The target is a bacterial protein containing a C-type lysozyme inhibitor domain.

Target sequence: MLKTIPILLAFGLISGPALAAQMEMSCENPRREYLATFDETTNTFKVQAEGADSFYIIKRIEDDGNGLILRGKTIKGGPDFAAYLGAKKRIEFIDGGEVIQTDPCK

Its binding site spans strands and loops, including Pro30, Arg31 and Arg32, the loop from Thr74 to Pro79, and a patch around Asp95 and Ile100. The binder is a three-helix miniprotein of 90 residues.

Starting binder: MEEEIKKIRRENYKLIEKIDEIIIKVKELVKDPESRKIYESLRRRAFPAFPPNFGPEFSDEEVLEKLKEYKKELEEIKKELEELKKKLEQ

Computed backbone of the complex, before any changes:
């Protein structure tokens, strides 16, 4: 009985207010401006650009003292990412362990 | 198949890097409304804001084909941006 309660919490209905659970950044590169949203309740990282939404796969969440860092994969065939949600907001894209692109965010 | 995907992915990253360098320079040169319209159209064609997204349902062969299609589009965008830059520098 009590062990099934964590499953209900996974649906987010018990987690409380959505305002505390979402962190949104406005990001850019020379080609596009976009929104990136971390939803802590659903453990999702969404990137919204003109005409398309994308969901990245979060593998780890770290806190380096300056804020949260999300690490994971963008999509099949794409790079890894590291999203910095703290004071120096940015998203790094990583291929073969090398940062290949950094998008500043605010 | 993994090596082919990795190779073309890296070629696309190099193309994107060059496109971004050109975009930064052209942004400073674009003064008139018509040139701005062309510039914004080319910038938008470099969609998505990250490298292309593919869902988990795509096979390695399908991913490779999509990356090749993307490479052709990036080459065309780069060419058109270079032509615009040259025109604006005259």
């Amino acid at each position: 009985m009590l062990k099934t309660i964590p499953i209900l919490l996974a649906f987010g209905l018990i987690s409380g207010p959505a305002l505390a659970a979402q962190m949104e950044m406005s990001c850019e590169n020379p080609r596009r401006e976009y929104l990136a949203t971390f939803d802590e309740t659903t453990n999702t990282f969404k990137v919204q650009a003109e005409g398309a939404d994308s969901f990245y796969i979060i593998k780890r969440i770290e806190d380096d003292g300056n804020g949260l860092i999300l690490r994971g994969k963008t999509i099949k065939g794409g790079p890894d990412f590291a999203a910095y949600l703290g004071a120096k907001k940015r998203i790094e894209f990583i291929d073969g362990g090398e940062v290949i692109q950094t998008d500043p965010c605010k | 198949m993994e090596e082919e995907i990795k190779k073309i992915r890296r070629e696309n990253y190099k193309l994107i890097e060059k496109i971004d360098e050109i975009i930064i320079k052209v942004k400073e040169l674009v003064k008139d409304p018509e040139s701005r319209k062309i510039y914004e159209s080319l910038r938008r064609r470099a969609f998505p804001a990250f490298p292309p997204n593919f869902g988990p349902e795509f096979s390695d062969e399908e991913v490779l084909e999509k990356l090749k299609e993307y490479k052709k589009e990036l080459e065309e965008i780069k060419k058109e941006l270079e032509e615009l830059k040259k025109k604006l520098e005259q």

The binder's first two helices meet target Pro30 and Arg31, its first helix also reaches target Asp95, and the loop after its second helix runs from target Arg32 to Lys76. Every structure and outcome here is computed, and none comes from an experiment. Each variant mutates the best binder so far, called the parent, and replaces it only if predicted to be better.

## Positions 17 and 47

What happens when E17R in the first helix is paired with F47A in the loop? The pair is expected to enhance affinity, and both mutations carry forward. Binder Glu17 has no steady partner, whereas arginine lies against target Ile100 and hydrogen-bonds to its backbone. Binder Ala47 gives up the ring's contact with target Ala49 but touches target Arg31 and Arg32, bonding to the latter through its own backbone. Either mutation could supply the gain.

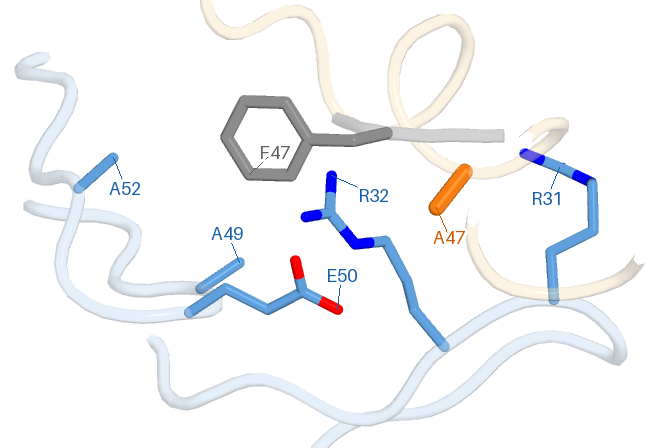
F47A near target Arg31, Arg32 and Ala49, with the old side chain gray, the new one orange and target residues blue. The close-ups each come from a single predicted structure, whose polar contacts are dashed; only those that persist from model to model count as bonds in the text.

## Positions 9 and 44

Do the helix mutations R9H and R44K matter? Predicted affinity is essentially unchanged, so the parent stays. Binder position 9 trades a salt bridge with target Asp95 for hydrogen bonds to the backbone of target Lys76 and Gly78, perhaps an even exchange. Either residue at binder position 44 only grazes target Glu50.

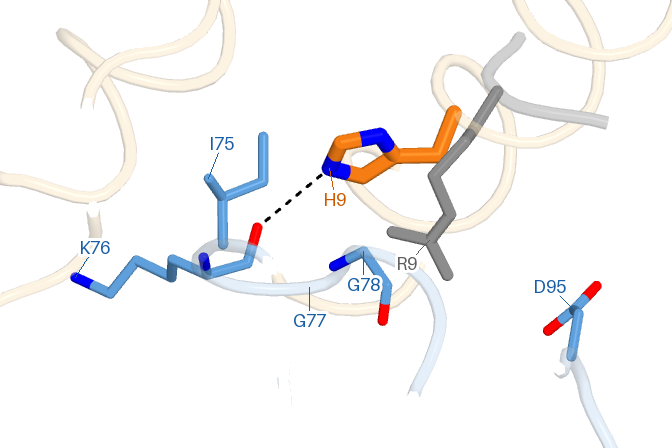
R9H beside target Ile75 to Gly78 and Asp95.

## Position 51

What does a large ring in the loop, P51W, do? It is expected to leave affinity about the same and is not kept. Tryptophan replaces proline's glancing contacts with packing against target Phe93 and Gln101, but binder Phe50 leaves target Ile100, which may offset this.

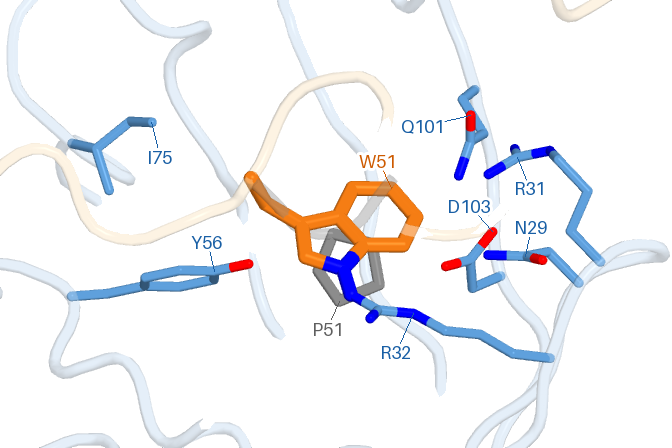
P51W among target Arg32, Tyr56 and Gln101.

## Positions 10 and 52

How about R10K in the first helix with P52G in the loop? No clear change in affinity is expected, and the parent stands. Binder Lys10 loses arginine's salt bridge to target Asp95, while binder position 52 only skims the target before and after.

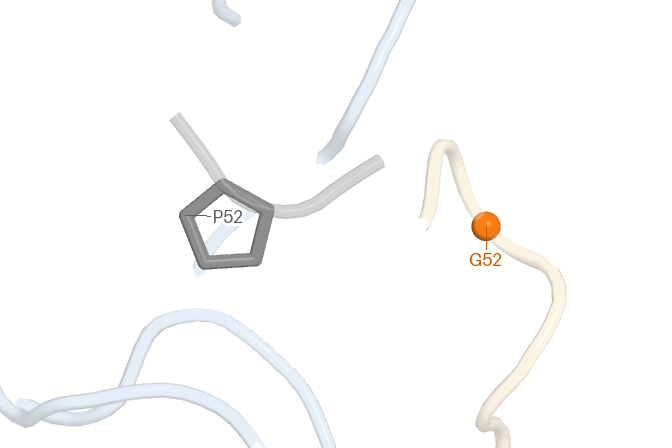
P52G, with the old binder overlaid on the new pose.

## Position 49

How does the loop respond to A49P? This mutation is expected to enhance affinity and joins the parent. Where alanine has no lasting contact, binder Pro49 rests on target Tyr34, and its backbone hydrogen-bonds to target Asn29 and Gln101. The binder shifts, and its Tyr13 gains a hydrogen bond to target Asp95. Proline restricts backbone motion and may hold the loop in a suitable shape.

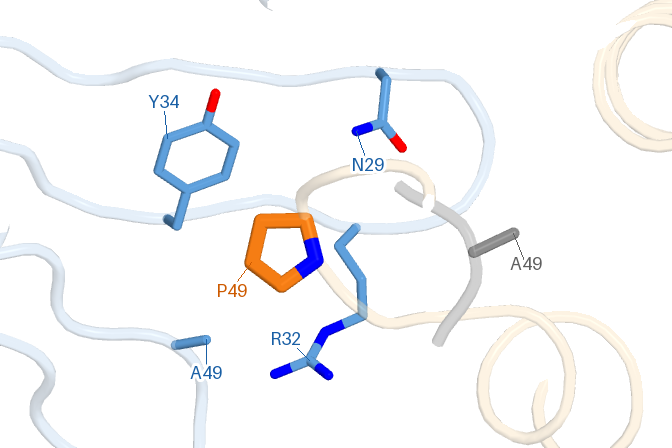
A49P near target Asn29, Arg32 and Tyr34, with the old binder overlaid on the new pose.

## Position 50

What follows from F50L in the same loop? Leucine is expected to reduce affinity. Binder Phe50 nestles against target Thr74, Ile75, Gly78, Pro79 and Phe93. Leucine instead meets target Arg32, Val47 and Ala49 in a shifted pose, suggesting that hydrophobicity alone cannot replace the ring.

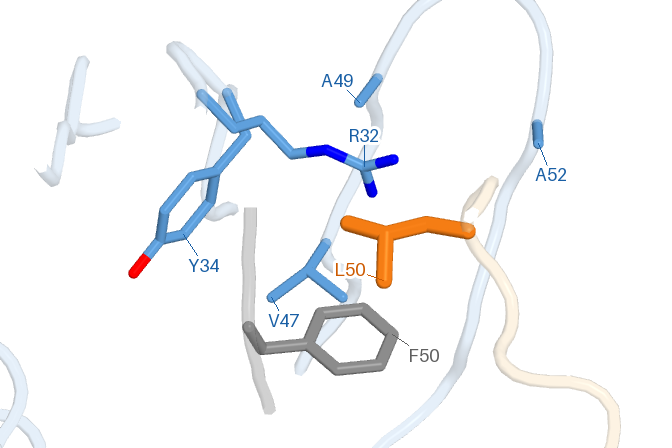
F50L near target Arg32, Val47 and Ala49, shown in the new pose.

## Positions 13 and 20

What if the first helix takes two leucines, Y13L and D20L? Together they are expected to reduce affinity sharply. They remove binder Tyr13's hydrogen bond to target Asp95 and binder Asp20's salt bridge to target Arg31. The variant cannot be placed reliably, so its contacts are unknown, and neither mutation can be singled out.

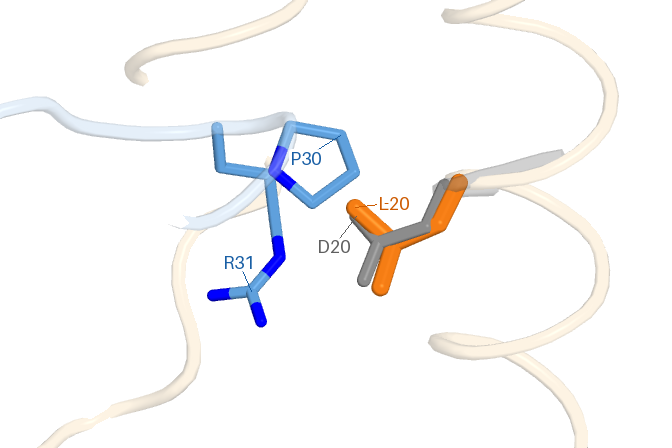
D20L beside target Pro30 and Arg31, with the variant overlaid on the parent's pose.

## Position 50 again

Does adding a hydroxyl through F50Y make a difference? It is expected to reduce affinity. Tyrosine leaves phenylalanine's patch and merely brushes target Tyr56. Alongside the leucine result, this suggests that the patch prefers a ring without a polar tip.

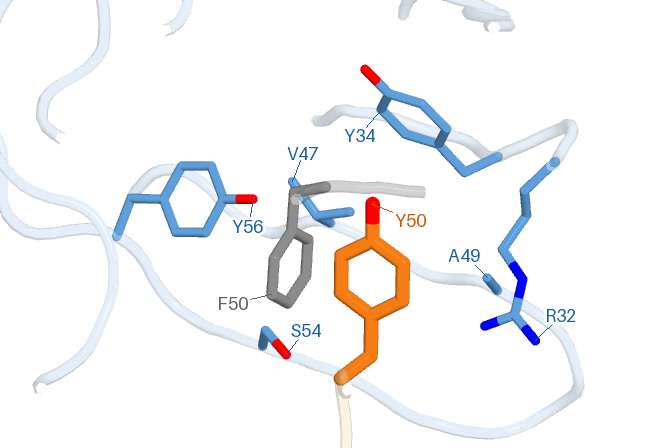
F50Y near target Tyr34, Ser54 and Tyr56, shown in the new pose.

## Positions 44 and 47

Where the second helix meets the loop, what do R44A and A47L bring? Reduced affinity is expected. Binder position 44 loses its salt bridge to target Glu50, though it also escapes the like charge of target Arg32. Binder Leu47 still touches target Arg31 but loses alanine's contacts with target Arg32, possibly because of its bulk.

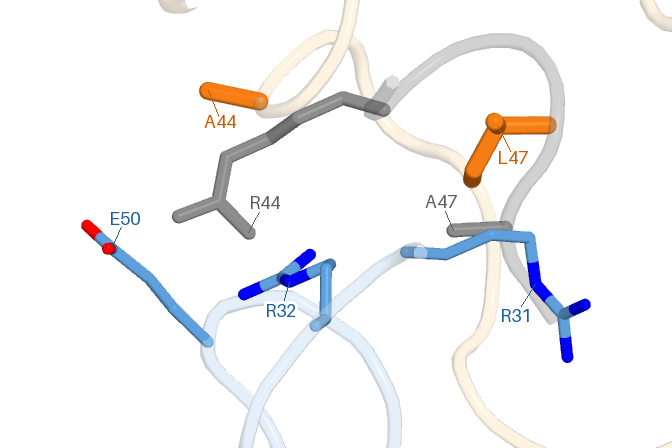
R44A and A47L beside target Arg31, Arg32 and Glu50.

## Position 57

What comes of reversing a loop charge with E57R? The reversal is expected to reduce affinity. Binder Glu57 lies against target Lys76, whereas arginine finds no stable partner. Repulsion from that lysine is a plausible cause.

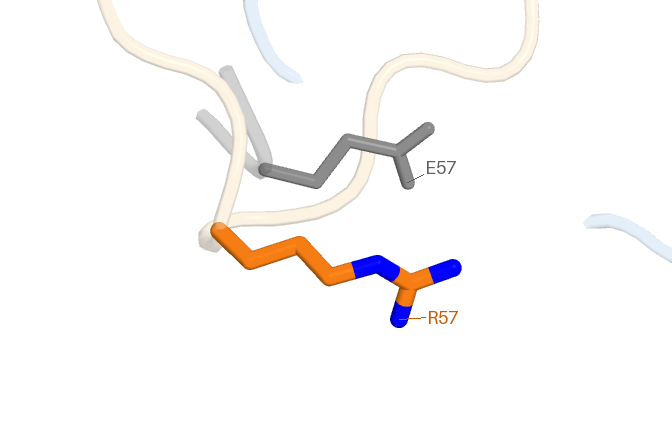
E57R, with the old binder overlaid on the new pose.

## Positions 23 and 44

How do two conservative helix mutations, I23M and R44K, fare? They are expected to reduce affinity. Binder Met23 keeps isoleucine's contact with target Pro30 and adds target Arg31, but binder Lys44 loses the salt bridge to target Glu50. That loss may outweigh the added packing.

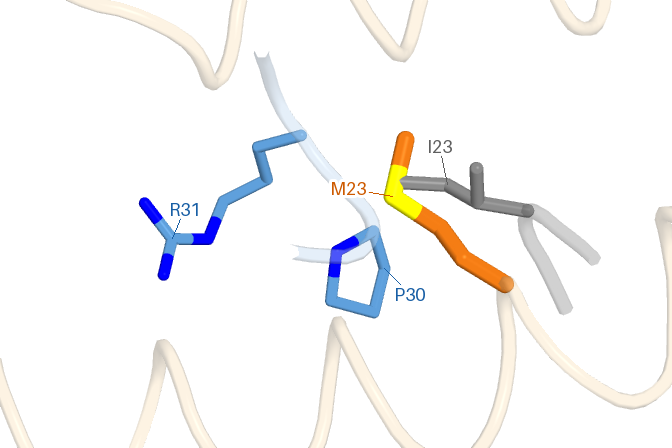
I23M beside target Pro30 and Arg31.

## Position 46

What is the effect of A46D in the second helix? Aspartate is expected to reduce affinity. Binder Ala46 sits against target Arg31, and its replacement makes no steady contact despite the opposite charge. This spot may suit a small nonpolar group better than a charge that must shed water.

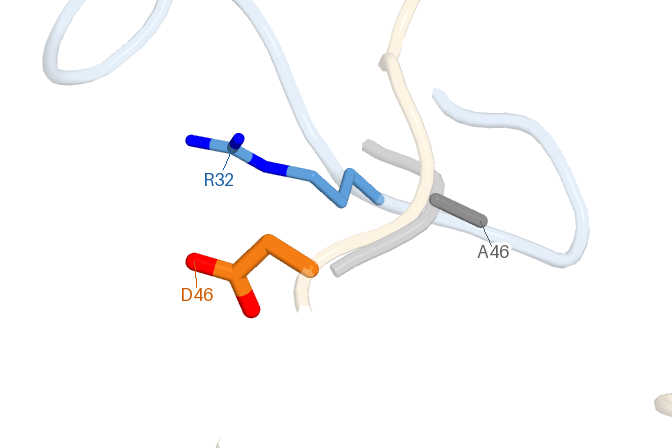
A46D near target Arg32, shown in the new pose.

## Positions 17 and 49

What happens with R17L and P49R together? A large reduction in affinity is expected. Binder Leu17 cannot make arginine's hydrogen bond to the backbone of target Ile100. Binder Arg49 loses proline's contacts and only grazes target Gly51 and Ala52. Both losses may contribute.

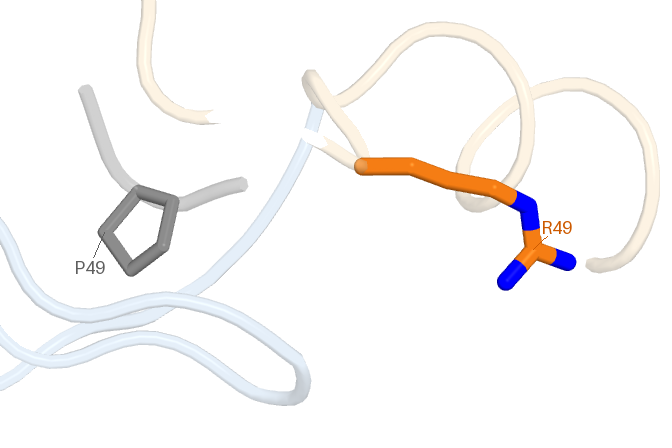
P49R, with the old binder overlaid on the new pose.

## Positions 10 and 23

How does the first helix take R10L with I23V? The pair is expected to reduce affinity greatly. Binder position 10 loses a salt bridge to target Glu98, and binder Tyr13 leaves target Asp95 as the pose shifts. Binder Val23 still touches target Pro30, which hints at R10L as the cause without isolating it.

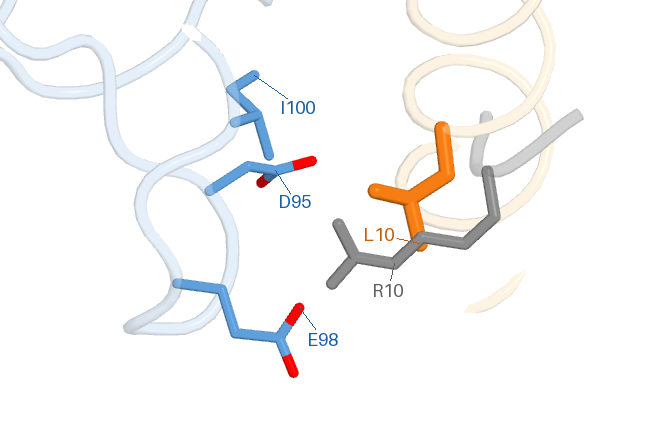
R10L near target Asp95, Glu98 and Ile100.

## Positions 10 and 46

And R10N combined with A46E? This variant is expected to reduce affinity. Binder Asn10 lacks the salt bridge to target Glu98. Binder Glu46 stays against target Arg31, but nearby binder Arg43 loses its hold on target Pro30 and Arg31.

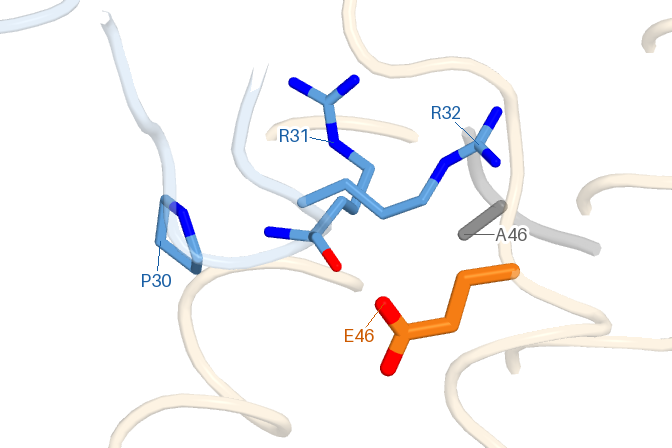
A46E beside target Pro30, Arg31 and Arg32.

## Positions 9 and 52

What results when R9E accompanies P52G? The combination is expected to enhance affinity and is kept. Both binder positions go from marginal contact to hydrogen bonds with the backbone of target Gly78, glutamate through its side chain and glycine through its backbone. Glycine's flexibility may permit this approach. P52G makes no clear difference alongside R10K in an earlier parent, so any benefit from it may depend on context.

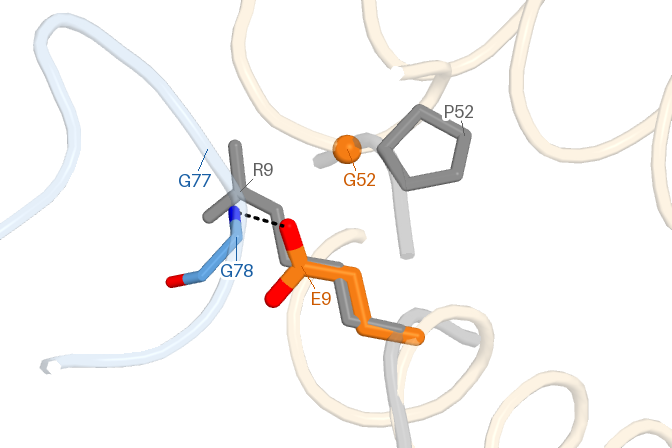
R9E and P52G near target Gly77 and Gly78, with the old binder overlaid on the new pose.

## The resulting design

The best design carries R9E, E17R, F47A, A49P and P52G, and is predicted to bind far better than the starting binder.

Final binder: MEEEIKKIERENYKLIRKIDEIIIKVKELVKDPESRKIYESLRRRAAPPFPGNFGPEFSDEEVLEKLKEYKKELEEIKKELEELKKKLEQ

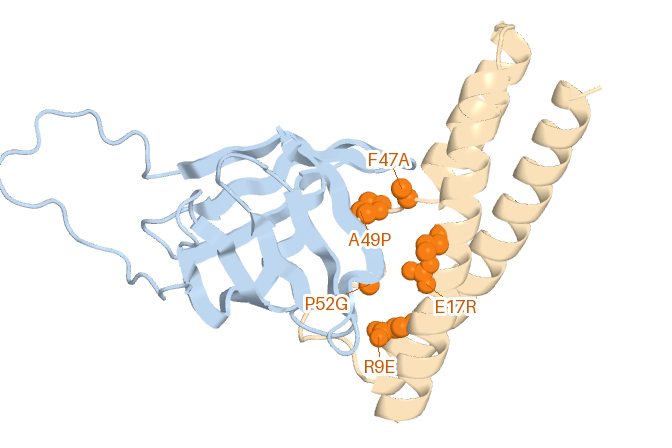
The final complex, with the target pale blue, the binder pale orange and mutated side chains as orange spheres.

On the helices, the predictions favor surrounding target Pro30 and Arg31 with binder isoleucines 16, 23 and 24, acidic Asp20, Arg43 and a small Ala46. They also favor binder Tyr13, Lys6 and Arg10 near target Asp95, and binder Arg44 near target Glu50. Binder Glu9 and Gly52 engage the backbone of target Gly78, while binder Phe54, Phe58 and acidic Asp60 hold target Lys76.

In the binder's loop, the predictions favor small Ala47, rigid Pro49 and aromatic Phe50. The last two, like binder Arg17, make no steady contact in the final pose, so contacts alone do not explain their role there. The changes to avoid in the binder are an acid at 46, arginine at 57, leucine or tyrosine at 50 and, judging from paired mutations, leucine in place of the polar residues at 10, 13, 17 and 20.